A nanobody against G10 protein

The target was the eukaryotic G10 protein: MPRIRTTQTRPPPEGFEEIEPILEEYETKMRDAENETHEGKRKAESVWPIMRITHMRSRYIYDLFYKREAISRELYEWLLEQKYADAALIAKWKRLDAHLWNAYIALD

The starting nanobody, numbered sequentially along its chain: QVQLVESGGGLVQAGGSLRLSCAASGSISGIDFYGWYRQAPGKQRELVAVIFRGGETLYADSVEGRSTISSDNAKNTVYLQLSSLKPEDTAVYYCNAVKMSSLGRPDEEEYWGQGTQVTVSS

Modelled complex:
């Protein structure tokens, strides 16, 4: 089977419709930021608004799955596959949260 | 509620260095990132540097290679080390912290410090 872009080949799992409006808010913020990033022509100032929104969206999905347990693993994995969240960021946050928990309850 | 207090500003000669500090207190456990911004007289506030919860950093082009943002989580303090300072770096420097809304929506809660003046003499 030839490789096709994953966002075009799989329907969203059950539960996506519940969070879709919030994800669309993030997409709108992303589009608005892209329309403003060319001003001044500075590289970091063009990138920062996009990074900020991407970071927030990834945090939202991380919290839904790991903190609130509000979405299924199937939906969570599909969201990562469709690039709604940055899997590397989430992996870092998982490690950071685990480290903080160990430090909180650590007995020397 | 998050409180941010900047310090470390002052008068410095061109080519010199300063370390700015931002002490955070209050409900800080949910902060996703800290930023440093600056505003020169008659100009818009501009980004200087950002540090994310996971340690990733971003620098404005104007200070890249001359600045380092870092954090000390034990002290709840974020630092901006500035070196090779130029007169055009003269500005009020502001610390910023951002956390996701406690209601779980995509709204942000932004907190700002009072600012600290950096003046670079030629």
């Amino acid at each position: 089977m030839p490789r096709i872009r994953t966002t075009q080949t799989r329907p969203p799992p059950e539960g996506f419709e519940e969070i879709e409006p919030i994800l669309e808010e993030y997409e709108t913020k992303m589009r608005d930021a892209e329309n403003e990033t060319h001003e001044g022509k500075r590289k970091a100032e063009s990138v920062w608004p996009i990074m900020r929104i991407t970071h927030m969206r990834s945090r939202y999905i991380y919290d839904l799955f790991y903190k609130r347990e509000a979405i299924s693993r199937e939906l969570y994995e599909w969201l990562l596959e469709q690039k709604y969240a940055d899997a590397a960021l989430i992996a870092k946050w998982k490690r950071l949260d685990a480290h903080l928990w160990n430090a909180y309850i650590a007995l020397d | 509620q998050v409180q941010l207090v900047e310090s470390g500003g002052g008068l410095v000669q061109a080519g010199g260095s300063l370390r700015l500090s931002c002490a955070a207190s209050g409900s800080i456990s949910g902060i996703d990132f800290y930023g440093w911004y600056r505003q020169a007289p008659g100009k818009q506030r501009e980004l200087v540097a950002v540090i994310f919860r996971g340690g990733e950093t971003l620098y404005a082009d104007s200070v890249e290679g001359r600045s380092t943002i870092s954090s000390d989580n034990a002290k709840n303090t974020v630092y901006l080390q500035l070196s090779s300072l130029k007169p055009e770096d003269t500005a009020v420097y502001y610390c910023n912290a951002v956390k996701m809304s406690s209601l779980g929506r995509p709204d942000e809660e932004e907190y700002w410090g009072q600012g600290t003046q950096v003046t670079v003499s030629s």

All structures and binding outcomes described here were computed, not measured.

Round one, F33L/F52V/L58H/E110L, ranked far worse than the starting design. Originally, the binder's F33, F52 and L58 all lay against target W48, and its E110 formed a salt bridge with target R52. The variant could not be placed reliably, perhaps because it gave up so much hydrophobic surface and a charge pair together.

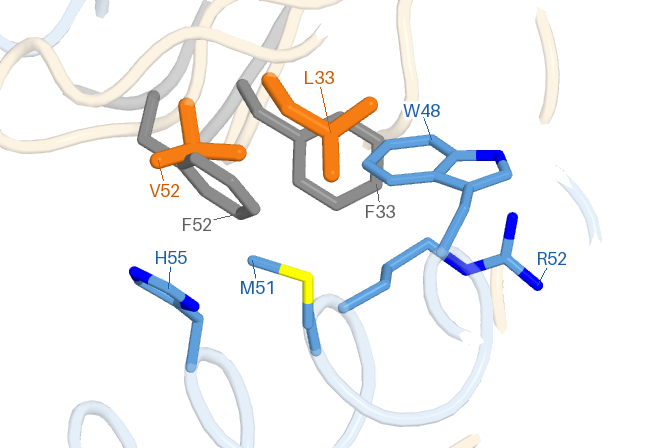
F33L and F52V beside target W48, M51, R52 and H55, with old side chains gray, new ones orange and target residues blue. In every panel, a dashed line is a polar contact in that particular model; the text goes by what most predictions agree on, which may be fewer bonds.

Round two tried L58A alone and came out behind in the prediction. This CDR2 leucine had touched target W48 and M51, whereas alanine reached only M51, suggesting that the position needed more bulk.

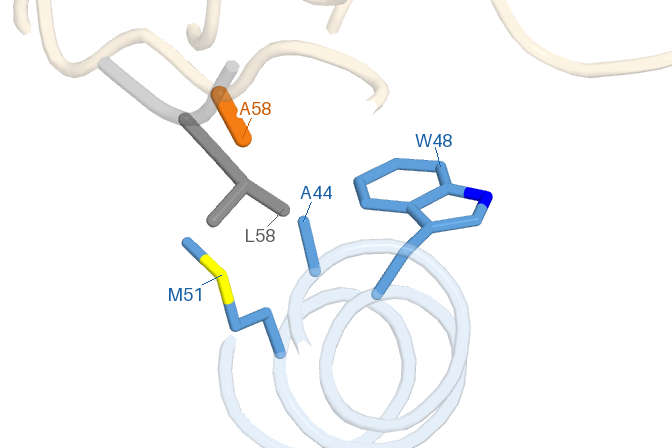
L58A with target A44, W48 and M51.

In round three, F52Y/Y59V ranked far worse. The binder's F52 had rested against target W48, M51 and H55, while its Y59 only grazed target A44. No dependable pose emerged to show which mutation mattered.

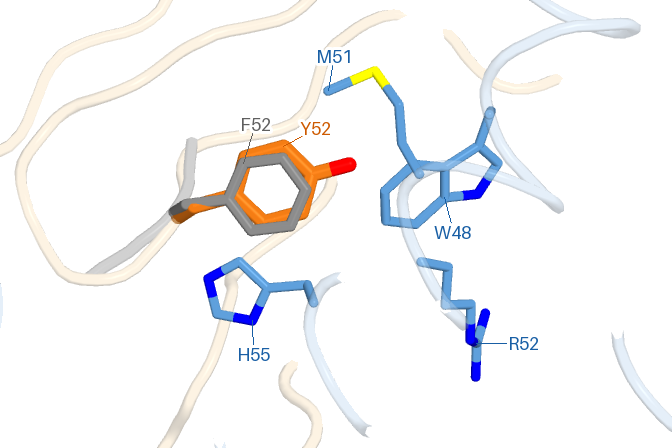
F52Y laid onto the earlier design's pose, near target W48, M51 and H55.

Round four, Y59F/P106A, came out ahead in the prediction and became the incumbent. Binder residue 59 still only grazed target A44. In CDR3, alanine kept proline's contacts with target E25 and Y26 but lost I22, and the binder's R53 lost its salt bridge to target D97. These contacts did not explain the gain.

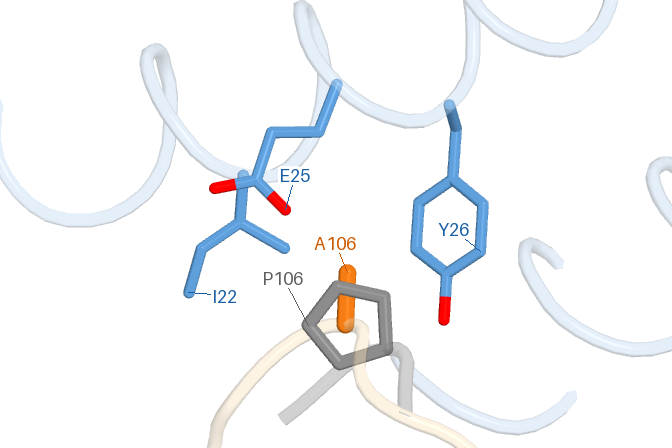
P106A with target I22, E25 and Y26.

R53Y, in round five, was expected to be a stronger binder and was carried forward. The CDR2 arginine had sat near target R59, positive against positive. Tyrosine removed that pairing, settled against target W93, L96 and D97, and hydrogen-bonded to D97. A neutral ring with a polar tip apparently suited this partly hydrophobic, partly charged site.

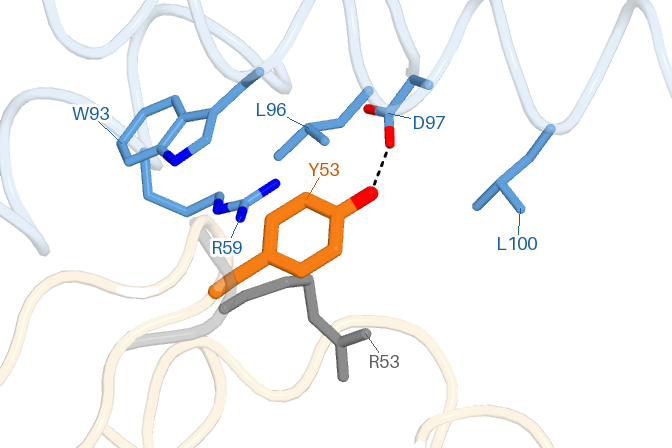
R53Y with target R59, W93, L96 and D97.

Round six, D32N/F33L/V50T/Y53R, ranked far worse, and the pose shifted. Arginine again brought positive charge close to target R59 and abandoned the W93 patch. In CDR1, N32 lost aspartate's salt bridge to R59, and L33 no longer reached target M56. T50 still touched target W48. Undoing the previous gain probably contributed.

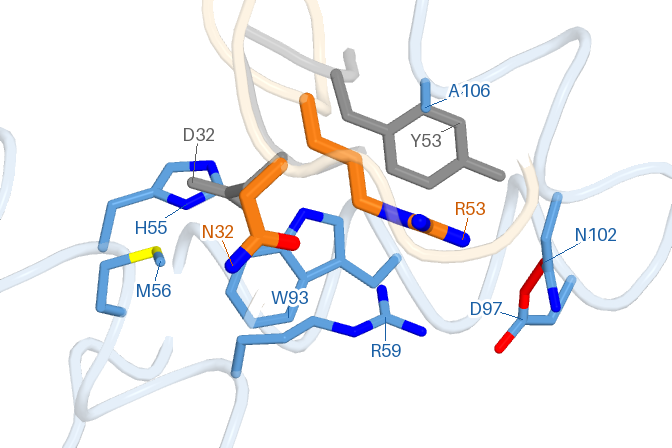
Y53R and D32N with target H55, M56, R59, W93 and D97.

With L58F/M100R in round seven, the design ranked better and became the new incumbent. Phenylalanine kept leucine's contacts with target W48 and M51 and extended to K43, A44 and V47. In CDR3, arginine lay along target M56, R59 and Y60 as methionine had, adding a salt bridge to D63. Either the broader ring or the new charge pair could have helped.

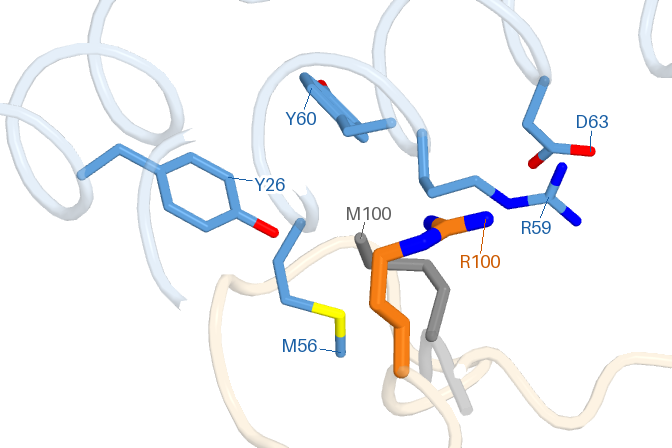
M100R with target M56, R59, Y60 and D63.

Round eight, G55N/F58L/A106L/E110N, came out far behind in the prediction. Leucine at binder position 58 retreated to target W48 and M51, and N110 gave up the salt bridge to target R52, both plausible costs. The binder's N55, like glycine, found no steady partner, while its L106 added target K29 but lost a backbone hydrogen bond to E25.

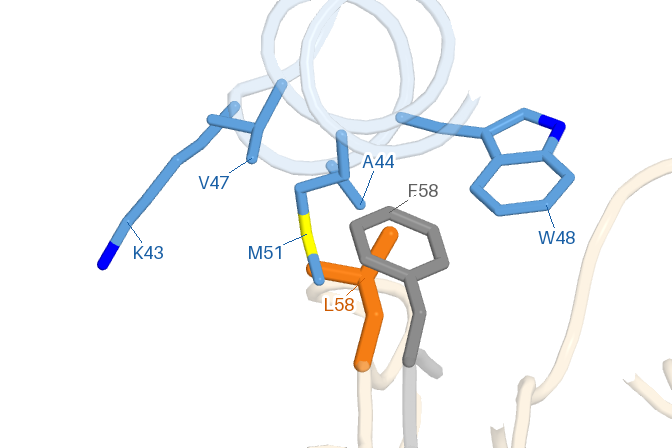
F58L with target K43, A44, V47, W48 and M51.

Round nine, Y53F/R105H, ranked about the same, so the incumbent stayed. Phenylalanine remained against target R59 and W93 but lost the hydrogen bonds to W93 and D97. In CDR3, histidine formed one to target E25, which arginine had only brushed. Either the ring mattered more than its hydroxyl, or the two changes offset each other.

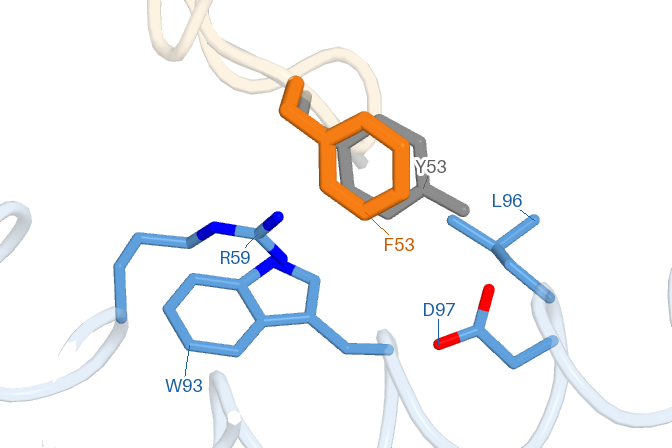
Y53F with target R59, W93, L96 and D97.

In round ten, D32L/G54V/V98A/R105T was expected to be a stronger binder and took over as incumbent. Leucine surrendered the salt bridge to target R59 but lay against M56, R59 and W93. Glycine had offered only a backbone hydrogen bond to target K92, whereas valine nestled among L89, K92, W93 and L96. Binder positions 98 and 105 remained peripheral. Added hydrophobic contact around W93 was the likeliest explanation, though no mutation was isolated.

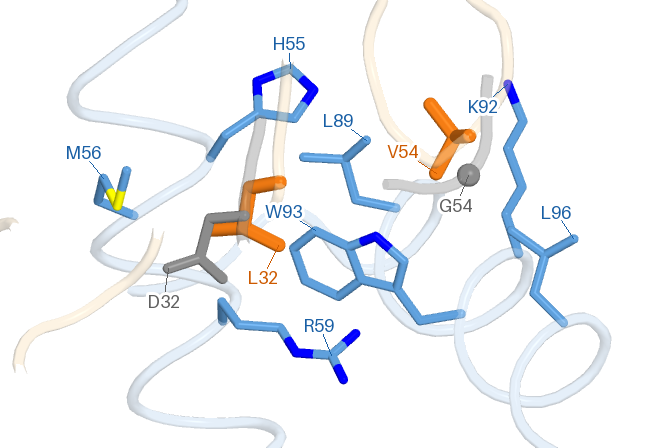
G54V and D32L with target M56, R59, L89, K92, W93 and L96.

F58M/T105Y, in round eleven, came out roughly level in the prediction and was not kept. Methionine held target V47, W48 and M51 while releasing K43 and A44, and binder residue 105 stayed marginal. A long, flexible hydrophobic side chain seemed able to stand in for the ring.

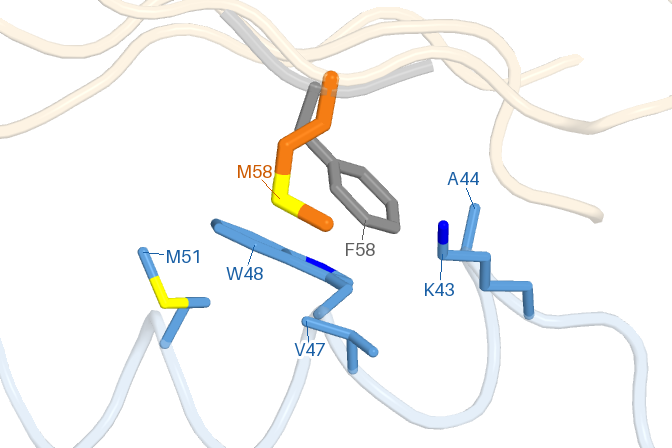
F58M with target K43, A44, V47, W48 and M51.

Round twelve, V50T/Y53H/F59L/T105A, ranked far worse. Histidine only skimmed target W93 and L96 and lacked tyrosine's hydrogen bond to D97. The binder's L59 lost a backbone hydrogen bond to target K43, while its residues 50 and 105 kept their contacts. Framework Y37 also lost its hydrogen bond to target W48, so the damage may have been spread across the interface.

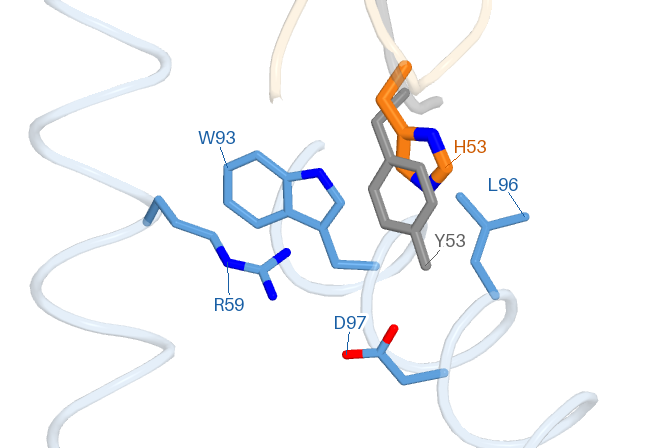
Y53H with target R59, W93, L96 and D97.

For round thirteen, L32F/A106P, the expectation was a much weaker binder. Both residues actually touched more of the target, phenylalanine adding H55 and proline K29. Elsewhere, however, the binder's F33 lost target M56, its V54 lost L89, and its Y37 lost the bond to W48. The larger ring may have displaced its neighbors, although proline could also have constrained CDR3.

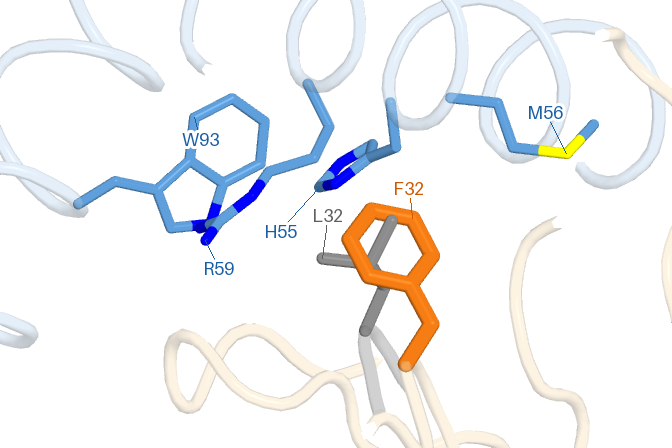
L32F with target H55, M56, R59 and W93.

Round fourteen, L32K/A106S, fell far behind in the prediction. Lysine lost leucine's contact with target W93 and put a positive charge beside R59. Serine gained hydrogen bonds to target E25 and K29, yet these did not rescue the pair. Repulsion and lost hydrophobic contact at binder position 32 were the likelier causes.

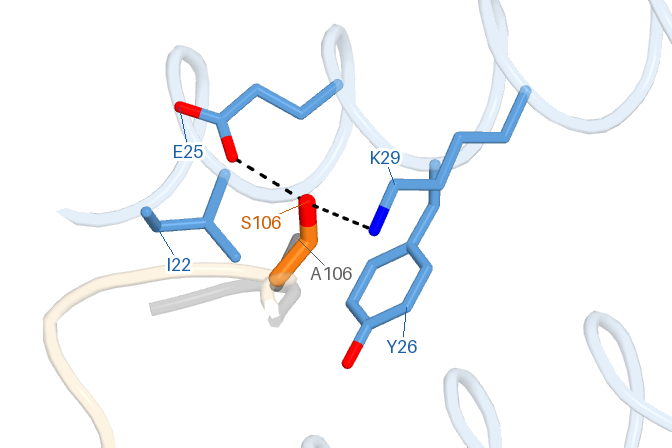
A106S with target I22, E25, Y26 and K29.

In round fifteen, L32Y/E56I/K99W/E108K ranked far worse, and the model could not settle on a binding position. The binder's E56 and K99 had been peripheral, but its E108 had paired with target R52, so lysine there reversed a favorable charge. Tyrosine may also have crowded leucine's site by target M56, R59 and W93.

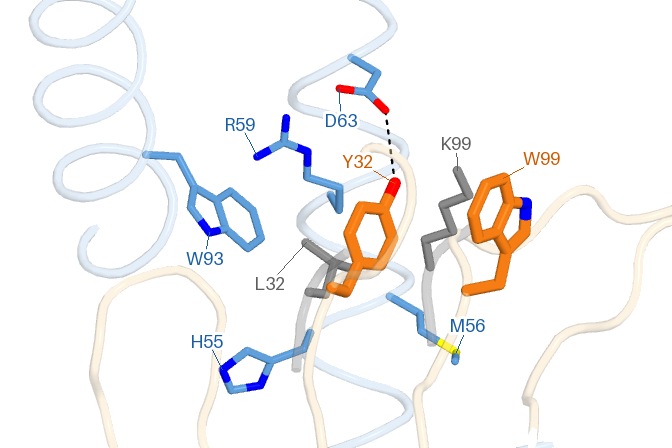
L32Y and K99W with target H55, M56, R59, D63 and W93.

Round sixteen tested F52Y alone, which was expected to be a weaker binder. The ring still met target W48, M51 and H55, but its hydroxyl gained no hydrogen bond. The binder's L47 lost target A44, and its F58 and E64 lost K43, hinting that the extra oxygen disturbed the fit.

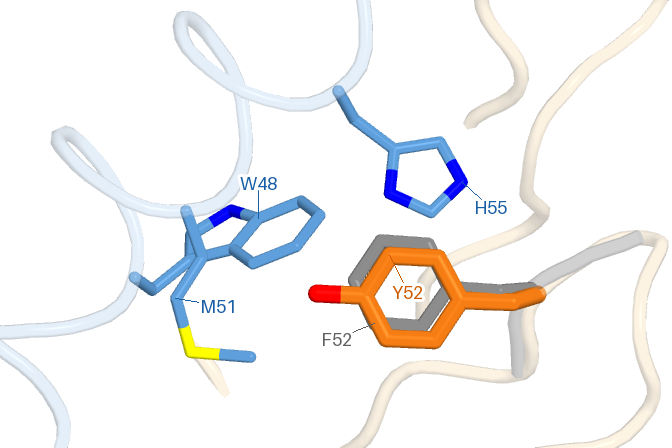
F52Y with target W48, M51 and H55.

Round seventeen, V50A/Y53M, ranked worse. Alanine still touched target W48, though with less surface to offer. Methionine kept only target L96, losing W93 and the hydrogen bond to D97, which suggested that hydrophobicity alone could not replace the ring.

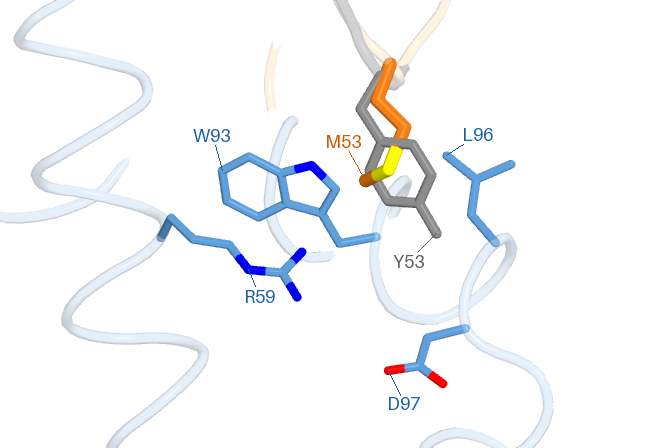
Y53M with target R59, W93, L96 and D97.

The best design overall was therefore the incumbent from round ten, carrying D32L/R53Y/G54V/L58F/Y59F/V98A/M100R/R105T/P106A. It ranked far better than the start, with a confidently predicted interface.

Its sequence was: QVQLVESGGGLVQAGGSLRLSCAASGSISGILFYGWYRQAPGKQRELVAVIFYVGETFFADSVEGRSTISSDNAKNTVYLQLSSLKPEDTAVYYCNAAKRSSLGTADEEEYWGQGTQVTVSS

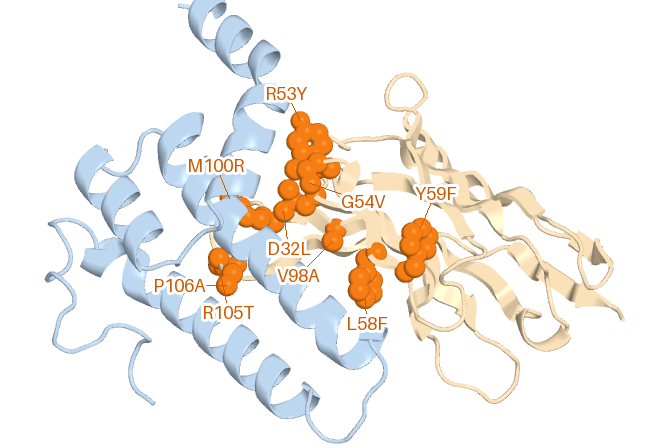
The final complex, with the target pale blue, the binder pale orange and side chains that differ from the start as orange spheres.

The predictions favored a binder that covered two largely hydrophobic patches. Around target W48 and M51, that meant binder F33, L47 and V50, phenylalanine rather than tyrosine at 52, and a large hydrophobic residue, phenylalanine or methionine, at 58. Around target W93 and L96, it meant tyrosine or perhaps phenylalanine at binder position 53, with aliphatic L32 and V54. Complementary charges accompanied these patches: binder E108 and E110 faced target R52, binder R100 faced D63, and binder D61 and E64 faced K43.

The predictions disfavored shrinking binder residue 58 and placing positive charge at 32 or 53, beside target R59. Designs with aromatics at 32, or without the acids at 108 or 110, also fared poorly, although those mutations always came with others. Extra contacts alone were no guarantee, and the favored designs added them while largely preserving the fit around both target tryptophans.